The surface this nanobody covers, on a bacterial MORN repeat variant, is a stretch of strands bordered by acidic loops and a short helix. Methionines and aromatic rings offer nonpolar patches, while carboxylates and amides offer polar partners.

Target sequence: MKALLFFSCYLMVATLVTSDGGNITNEKISLEGVWELQNQQMYEDGTVSEIMENENGYRQVKMYSKGKVMWTRNDPSDSNEWFGYGTYTIKNGMLEERLEYASGPMMKVVDTTQVFRFELVMEKKAYQQIQLDDDGNRFHGESYTRVE

Starting nanobody: QVQLQESGGGLVQAGGSLRLSCAASERTKRIKLYGWFRQGPGKEREFAAAIFRPTSNTYYADSVKGRFTISRDNDKNTVYLQMNSLKPDDTAVYYCAALRFWNIFYVIREDKYDYWGQGTQVTVSS

Here is the predicted structure of the unmutated complex.
Amino acid sequence: MKALLFFSCYLMVATLVTSDGGNITNEKISLEGVWELQNQQMYEDGTVSEIMENENGYRQVKMYSKGKVMWTRNDPSDSNEWFGYGTYTIKNGMLEERLEYASGPMMKVVDTTQVFRFELVMEKKAYQQIQLDDDGNRFHGESYTRVE
Amino acid sequence: QVQLQESGGGLVQAGGSLRLSCAASERTKRIKLYGWFRQGPGKEREFAAAIFRPTSNTYYADSVKGRFTISRDNDKNTVYLQMNSLKPDDTAVYYCAALRFWNIFYVIREDKYDYWGQGTQVTVSS
Repeated sequence: MKALLFFSCYLMVATLVTSDGGNITNEKISLEGVWELQNQQMYEDGTVSEIMENENGYRQVKMYSKGKVMWTRNDPSDSNEWFGYGTYTIKNGMLEERLEYASGPMMKVVDTTQVFRFELVMEKKAYQQIQLDDDGNRFHGESYTRVE
Repeated sequence: QVQLQESGGGLVQAGGSLRLSCAASERTKRIKLYGWFRQGPGKEREFAAAIFRPTSNTYYADSVKGRFTISRDNDKNTVYLQMNSLKPDDTAVYYCAALRFWNIFYVIREDKYDYWGQGTQVTVSS
């Protein structure tokens, strides 16, 4: 409950801060740009059961450009390096990402034939990508705010 | 609180097989990943295998790929580790573990697993 309120406040603050004073504020909603992870969510029975805030020093950044996606993760408590590069498409509110290559630790848990599918919840300055289980139920989400 | 209980360990000759079981005390959708870790004599505990509850995805350490198979039975709330072609280097205490806070980066991170069993000894003689 408390964490959901803070999530909403972050989205509102990010949106307000990015207003452009000289131009029309109705920009197209798009993944294009650079995004920083704000928190993650766990779901039980279709509702958020827990919100996981970033530990001190944790950063996760995603970049989308012209059908390409790349991401990096920095966790000071983890000696492994994590990054990926590939392609993405959006269809019917679903984000699909395909790895072309990734860091060694990532390749030990997935391979390049795997398609990552997410339910996509978009706003101008924020988005959420939500993983679905085999039955189509939400189980894990990541919330990002736009850097650029 | 979820409690995990391993069974099926024992003494086996090199080339043999064992099947470990991990019974969870309750069925819960909060658990996203079940894993097996092992600690050999004088070694650090290491990841062996994991199975992702929301899908059929499985994960294996390179040292066990092709020889070990992880599976689960939702009706019995039990996870299995079938270990074939056992080698003396597979001698270890095998621990079952469960993780609530899913992130793909956590699969091999023992410090991210929330619940642990007490372990079962596997000894592979030459």

All structures and outcomes are computed rather than measured, with each effect judged by comparing predicted interfaces. Numbering runs sequentially along each chain. Each candidate is built from the best design so far, the incumbent, and compared with it. Mutations are always in the binder.

The first candidate carries P54R in CDR2, where the proline rests against target Asp133 and Phe139 and shares a backbone hydrogen bond with Asp134. The modelled interface is essentially unchanged, so the starting design remains the incumbent. The arginine forms salt bridges with target Asp133 and Asp135, but the proline's other contacts disappear, as does a bridge from binder Arg30. Gains and losses may cancel.

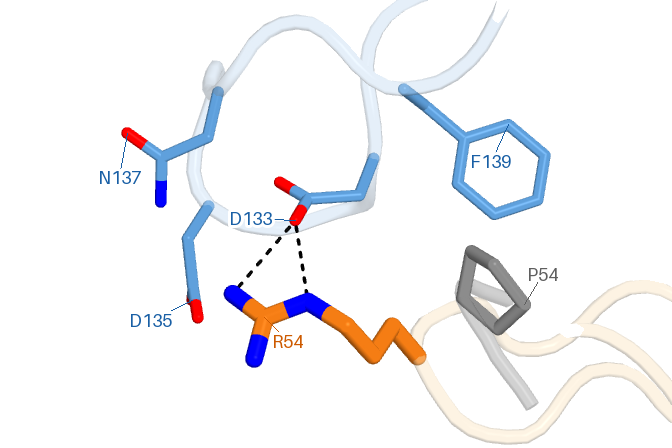
P54R beside target Asp133, Asp135 and Phe139, with the old side chain gray, the new one orange and target residues blue. In every panel, a dashed line is a polar contact in that particular model; the text follows the consensus of the predictions, so the two can differ.

Next come R30F in CDR1 and F105W and R109K in CDR3. Binder Arg30 pairs with target Glu44, Phe105 lies against Trp71, Arg73 and Trp82, and Arg109 bridges to Asp75 and Asp78. The modelled interface deteriorates sharply. Trp105 adds contact with target Met106, but Phe30 and Lys109 make none of the old salt bridges. Those losses are a plausible cause, though no mutation is isolated.

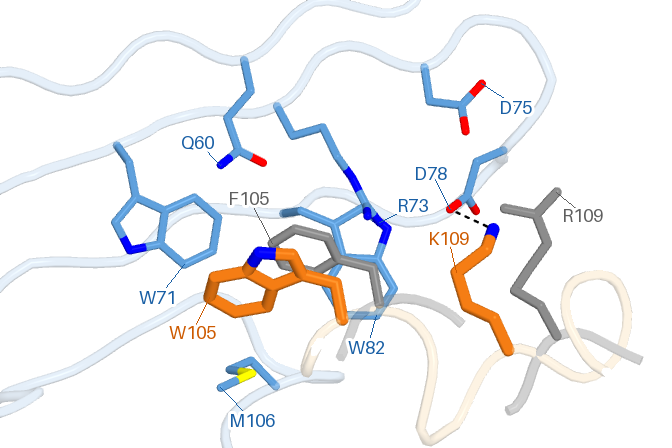
F105W and R109K among target Trp71, Arg73, Asp75, Asp78 and Trp82.

Another candidate combines T28I, R30K, F105V and I108L. Binder Thr28 has no stable partner, Arg30 pairs with target Glu44, Phe105 covers the Trp71 patch, and Ile108 grazes Asn80. Here the modelled interface deteriorates. Leu108 reaches the target helix, but Lys30 lacks the salt bridge and Val105 loses Trp71. Valine may surrender packing without offering anything polar in return.

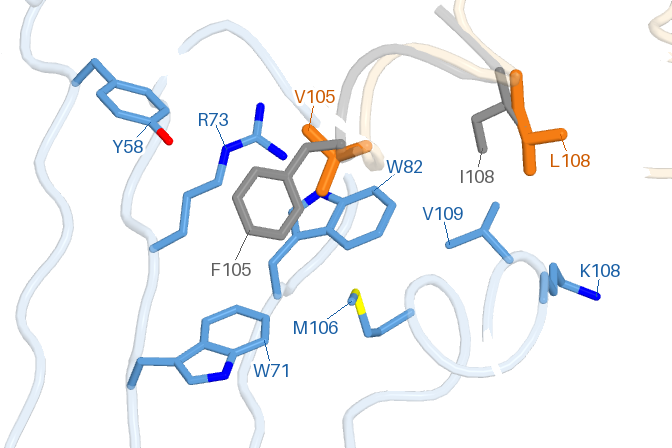
F105V and I108L with target Trp71, Arg73, Trp82, Lys108 and Val109.

K32W replaces a CDR1 lysine lying against target Met42. The result is a large deterioration of the modelled interface. Tryptophan also reaches target Phe139 and His140, but the nanobody shifts, and its Trp102 loses a hydrogen bond to Gln131 and its packing against Phe139. The new ring seems to compete for space that CDR3 already uses.

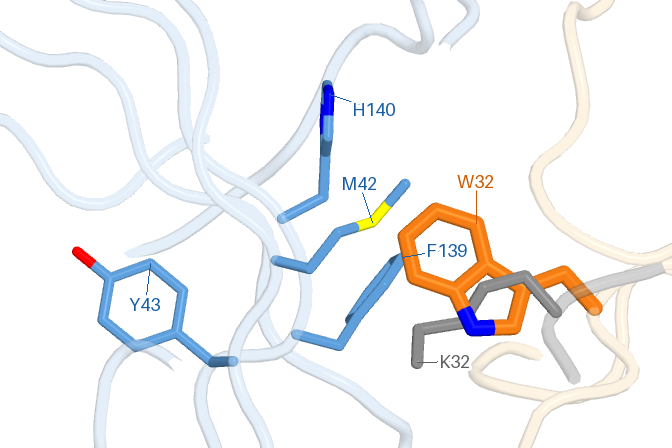
K32W beside target Met42, Phe139 and His140.

K29N changes a CDR1 lysine that forms a salt bridge with target Asp45. The modelled interface holds level, and the incumbent stays. Asparagine only brushes Asp45, suggesting that this bridge contributes little, as is common when water competes for both charges.

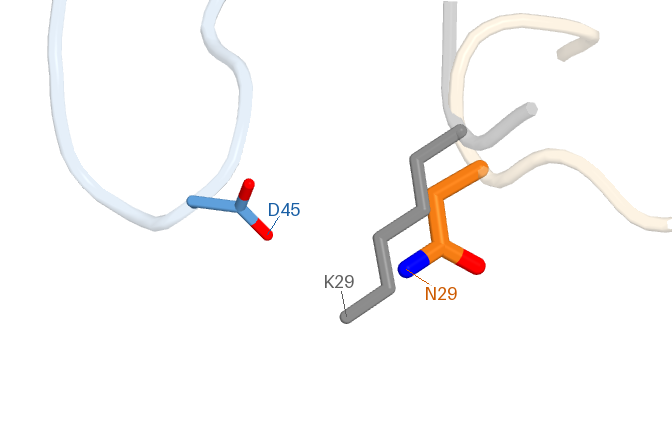
K29N next to target Asp45.

R30K and F105S now accompany T55Q, a change in CDR2. Binder Arg30 pairs with target Glu44, Thr55 touches Asp133 and Asp134, and Phe105 contacts Trp71, Arg73 and Trp82. The modelled interface improves, and all three mutations enter the new incumbent. Ser105 hydrogen bonds to target Arg73, as does binder Asn103, while Gln55 bonds to the backbone of target Leu132. These bonds probably outweigh the lost ring packing and Glu44 bridge, although the credit cannot be divided.

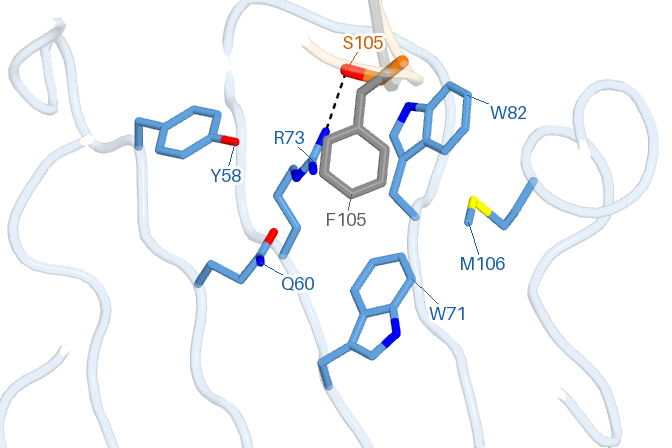
F105S among target Trp71, Arg73 and Trp82.

W102F alters a CDR3 tryptophan that sits against target Met42, Phe139 and His140 and hydrogen bonds to Gln131 and His140. With this swap, the modelled interface deteriorates. Phenylalanine only skims the site and both bonds vanish, so the smaller ring apparently seats poorly in this design.

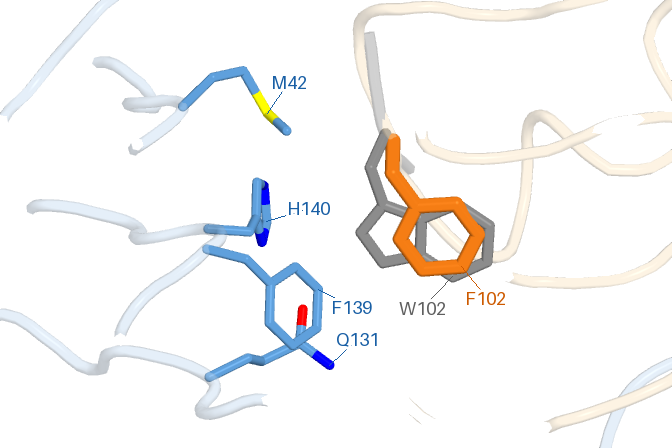
W102F with target Met42, Gln131, Phe139 and His140.

F52S, P54G and S56P in CDR2 arrive with V107L in CDR3. Binder Phe52 and Pro54 touch target Phe139, Pro54 and Ser56 hydrogen bond to Asp134, and Val107 has no lasting contact. The modelled interface improves, making this the incumbent. Ser52 and Gly54 hardly meet the target, but Pro56 finds its Phe116, Leu107 and framework Phe47 find its Val109, and binder Lys32 bridges to Glu44. Smaller residues and altered backbone flexibility may let CDR2 settle differently.

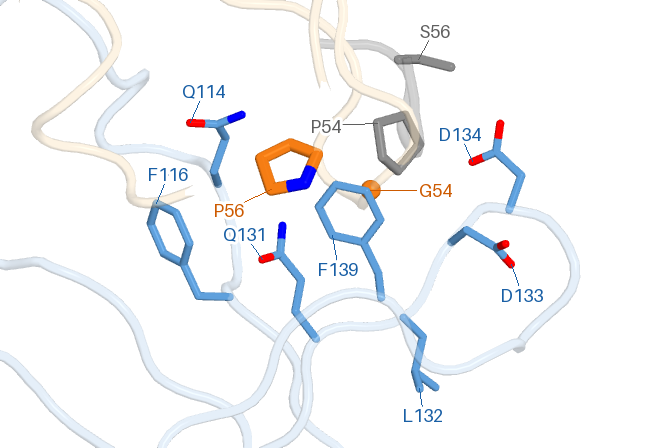
P54G and S56P near target Phe116, Asp133, Asp134 and Phe139.

The next candidate carries K32F, Q55D and N57P. Binder Lys32 contacts target Met42, Phe139 and Glu44, Gln55 hydrogen bonds to Gln131, Leu132 and Asp134, and Asn57 also bonds to Asp134. The modelled interface deteriorates severely. Phe32 cannot form a salt bridge, Asp55 makes only glancing contacts, and Pro57 makes no steady ones. Losing these polar links while adding negative charge near an acidic loop is a likely explanation.

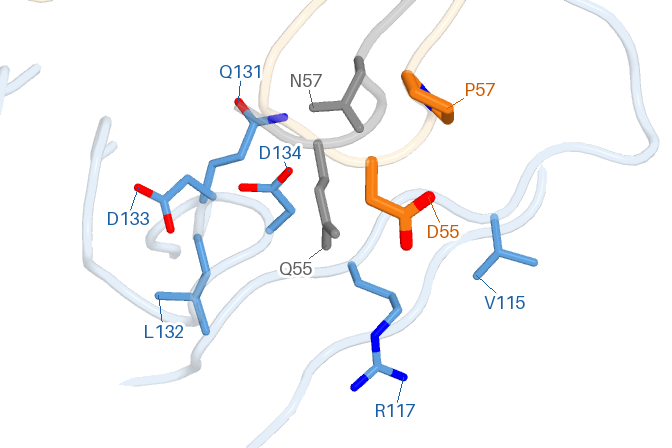
Q55D and N57P beside target Gln131, Leu132, Asp133 and Asp134.

Y106M exchanges a CDR3 tyrosine resting on target Met52. The modelled interface deteriorates. Methionine still touches Met52, but binder Arg109 loses its bridge to target Asp75, so the rigid ring may help position the surrounding loop.

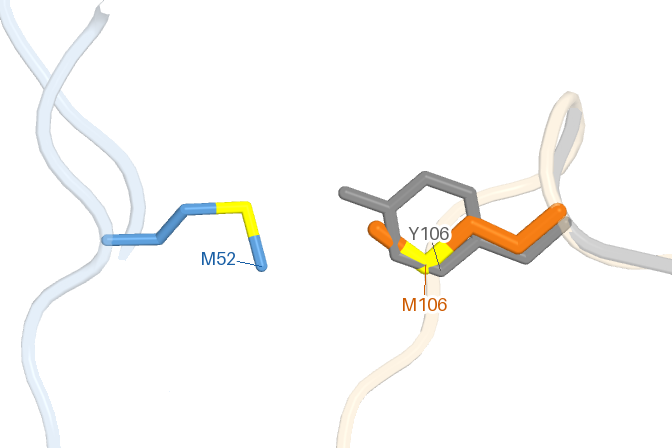
Y106M against target Met52.

K29L, P56K, I108L and R109K are tried together. Binder Lys29 pairs with target Asp45, Pro56 touches Phe116, Ile108 touches Trp82, and Arg109 bridges to Asp75 and Asp78. A steep deterioration of the modelled interface follows. Lys56 contacts target Gln114, Leu108 leaves Trp82, and the bridges from binder positions 29, 32 and 109 disappear. Lysine again fails to reproduce Arg109's contacts, perhaps because it lacks arginine's broad guanidinium group.

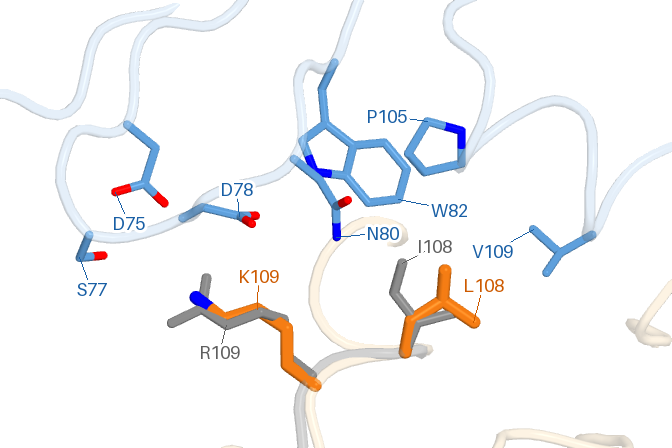
R109K and I108L with target Asp75, Asp78, Trp82 and Val109.

K29L returns with N57R, Y106G and R109Y. The original residues engage, respectively, target Asp45, Asp134, Met52, and the pair Asp75 and Asp78. The modelled interface deteriorates greatly. Arg57 gains a bridge to target Asp134 and Tyr109 a hydrogen bond to Asn80, but Leu29 and Gly106 lose touch and the nanobody moves. Removing two CDR3 supports probably costs more than the new bonds return.

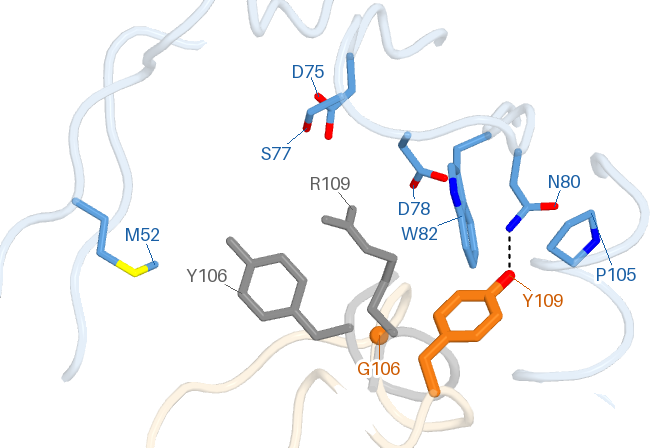
R109Y and Y106G near target Met52, Asp75, Asp78 and Asn80.

Y59Q, N103F and I108G follow. Binder Tyr59 grazes target Val109, Asn103 hydrogen bonds to Gln40 and Arg73, and Ile108 leans on Trp82. In combination, the mutations cause the modelled interface to deteriorate. Gln59 touches target Val109 and Phe103 lies against Gln40 and Met52, while Gly108 loses contact and the binder repositions. The new packing seems insufficient to replace the lost bonds and Trp82 contact.

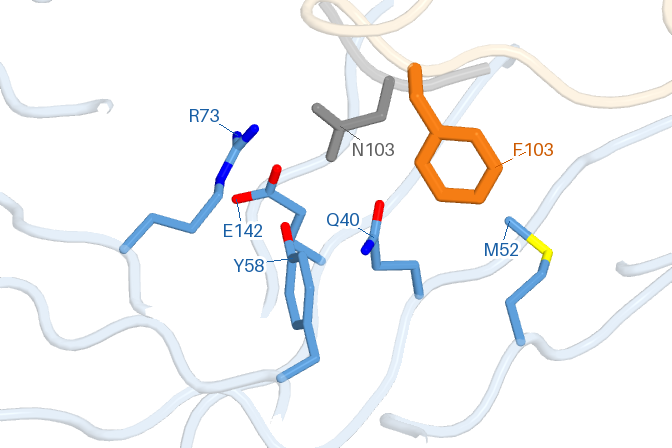
N103F among target Gln40, Met52 and Arg73.

W102F is tried on the current incumbent, whose tryptophan still engages target Met42, Gln131, Phe139 and His140. The modelled interface shows no clear change, and tryptophan is retained. This time phenylalanine sits against all these residues and keeps the backbone bond to His140. The mutations adopted since its earlier test may help it fit, a reminder that an effect depends on its background.

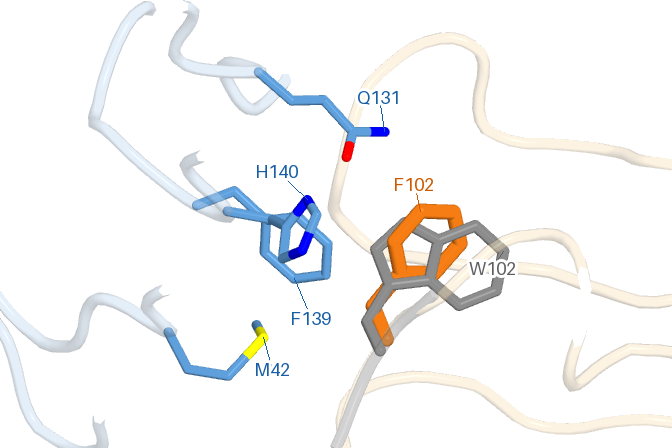
W102F beside target Met42, Gln131, Phe139 and His140.

Another candidate joins K29N, S52D and G54R. Binder Lys29 pairs with target Asp45, while Ser52 and Gly54 lightly brush the Phe139 region. The modelled interface deteriorates markedly. Asn29 hydrogen bonds to Asp45, Asp52 finds no partner, and Arg54 lies on target Gln131 and Phe139. Binder Lys32 loses its bridge and Gln55 a backbone bond, suggesting that the remodelled CDR2 accommodates the added bulk or charge poorly.

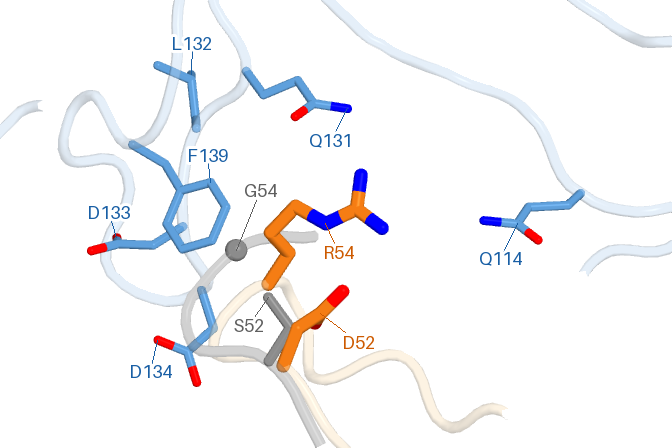
G54R and S52D near target Gln131, Asp133 and Phe139.

L99A shortens a CDR3 residue with no consistent target contact. The modelled interface improves, and this candidate becomes the incumbent. Alanine makes no contact either, though binder Trp102 gains packing against target Gln131. The effect is presumably indirect, and the contacts do not fully explain it.

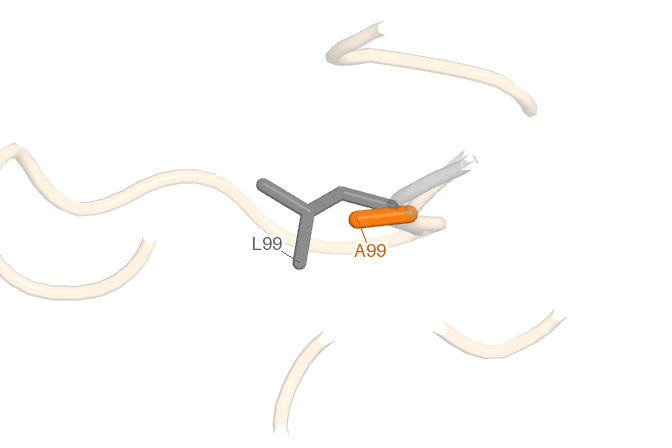
L99A, with no target residue close enough to draw.

S52L changes the CDR2 serine that grazes target Phe139. The modelled interface deteriorates. Leucine sits against Phe139, but binder Gln55 loses its backbone bonds to target Gln131 and Leu132. Although other hydrogen bonds appear, the larger side chain may push the loop out of a better arrangement.

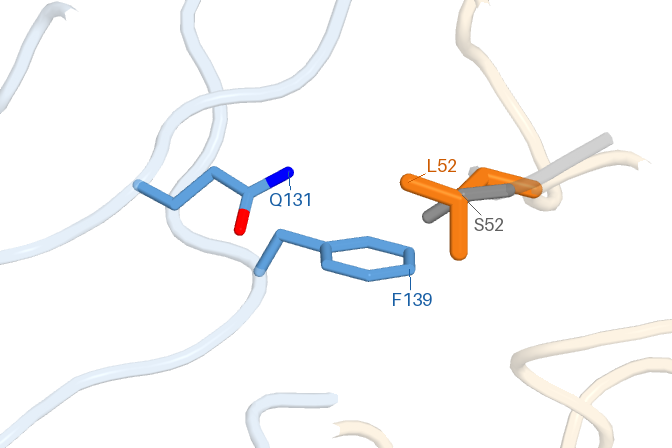
S52L with target Gln131 and Phe139.

S52A, G54R and T58V are combined with W102A. Binder Ser52 and Gly54 skim target Phe139, Thr58 skims Gln114, and Trp102 fills the site around Met42 and His140. The modelled interface deteriorates heavily. Arg54 bonds to target Gln131 and Val58's backbone to Gln114, but Ala102 loses Met42, Gln131 and its hydrogen bonds. The missing ring is a likely contributor, alongside bonds lost from binder Lys32 and Gln55.

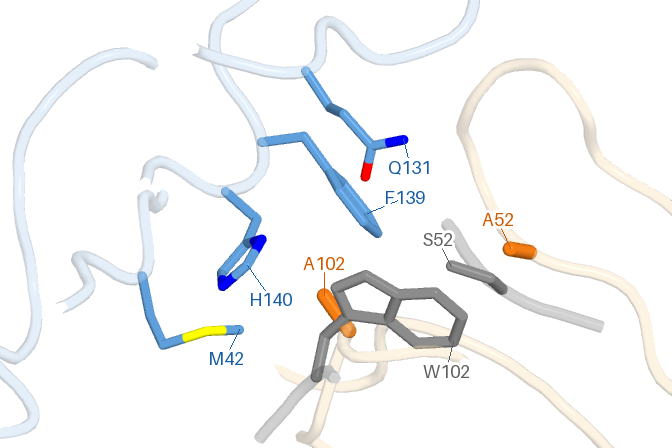
W102A and S52A among target Met42, Gln131, Phe139 and His140.

The best design overall is the L99A candidate, which also carries R30K, F52S, P54G, T55Q, S56P, F105S and V107L. Its modelled interface is greatly improved over the start and is predicted with confidence.

Final nanobody: QVQLQESGGGLVQAGGSLRLSCAASERTKKIKLYGWFRQGPGKEREFAAAISRGQPNTYYADSVKGRFTISRDNDKNTVYLQMNSLKPDDTAVYYCAAARFWNISYLIREDKYDYWGQGTQVTVSS

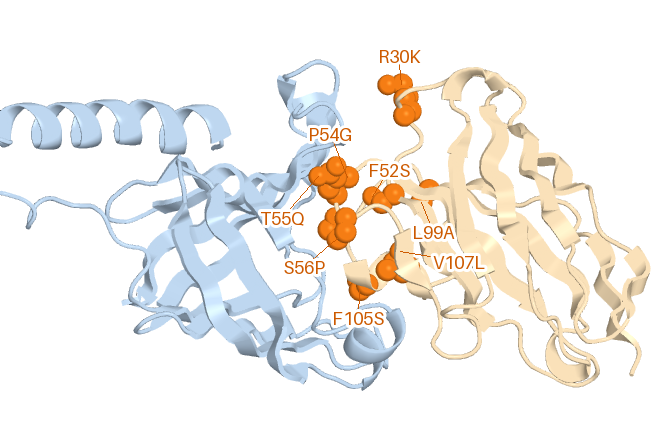
The final complex, with the target pale blue, the binder pale orange and side chains that differ from the start as orange spheres.

Against this target, the predictions favor an aromatic anchor surrounded by well-placed polar contacts. Binder position 102 suits a ring against target Met42, Gln131, Phe139 and His140, with tryptophan more dependable than phenylalanine. Binder Tyr106 is preferred to methionine over target Met52, and binder Ile104, Leu107 and Ile108 cover target Met106, Val109 and Trp82.

For the acidic edges, the predictions favor binder Lys32 facing target Glu44 and binder Arg109 facing Asp75 and Asp78, although Arg109 is only ever changed in combinations. Small polar residues, binder Asn103 and Ser105, suit target Arg73. In CDR2, the favored arrangement has small residues at 52 and 54, Pro56 on target Phe116, and Gln55 and Asn57 bonding along target Gln131 to Asp134. Alanine is preferred to leucine at binder position 99.

The predictions argue against bulky hydrophobic residues at binder positions 32 and 52 and, less certainly, against acidic residues in CDR2. A new contact should be weighed against what it displaces, since several candidates gain one locally while the modelled interface as a whole deteriorates.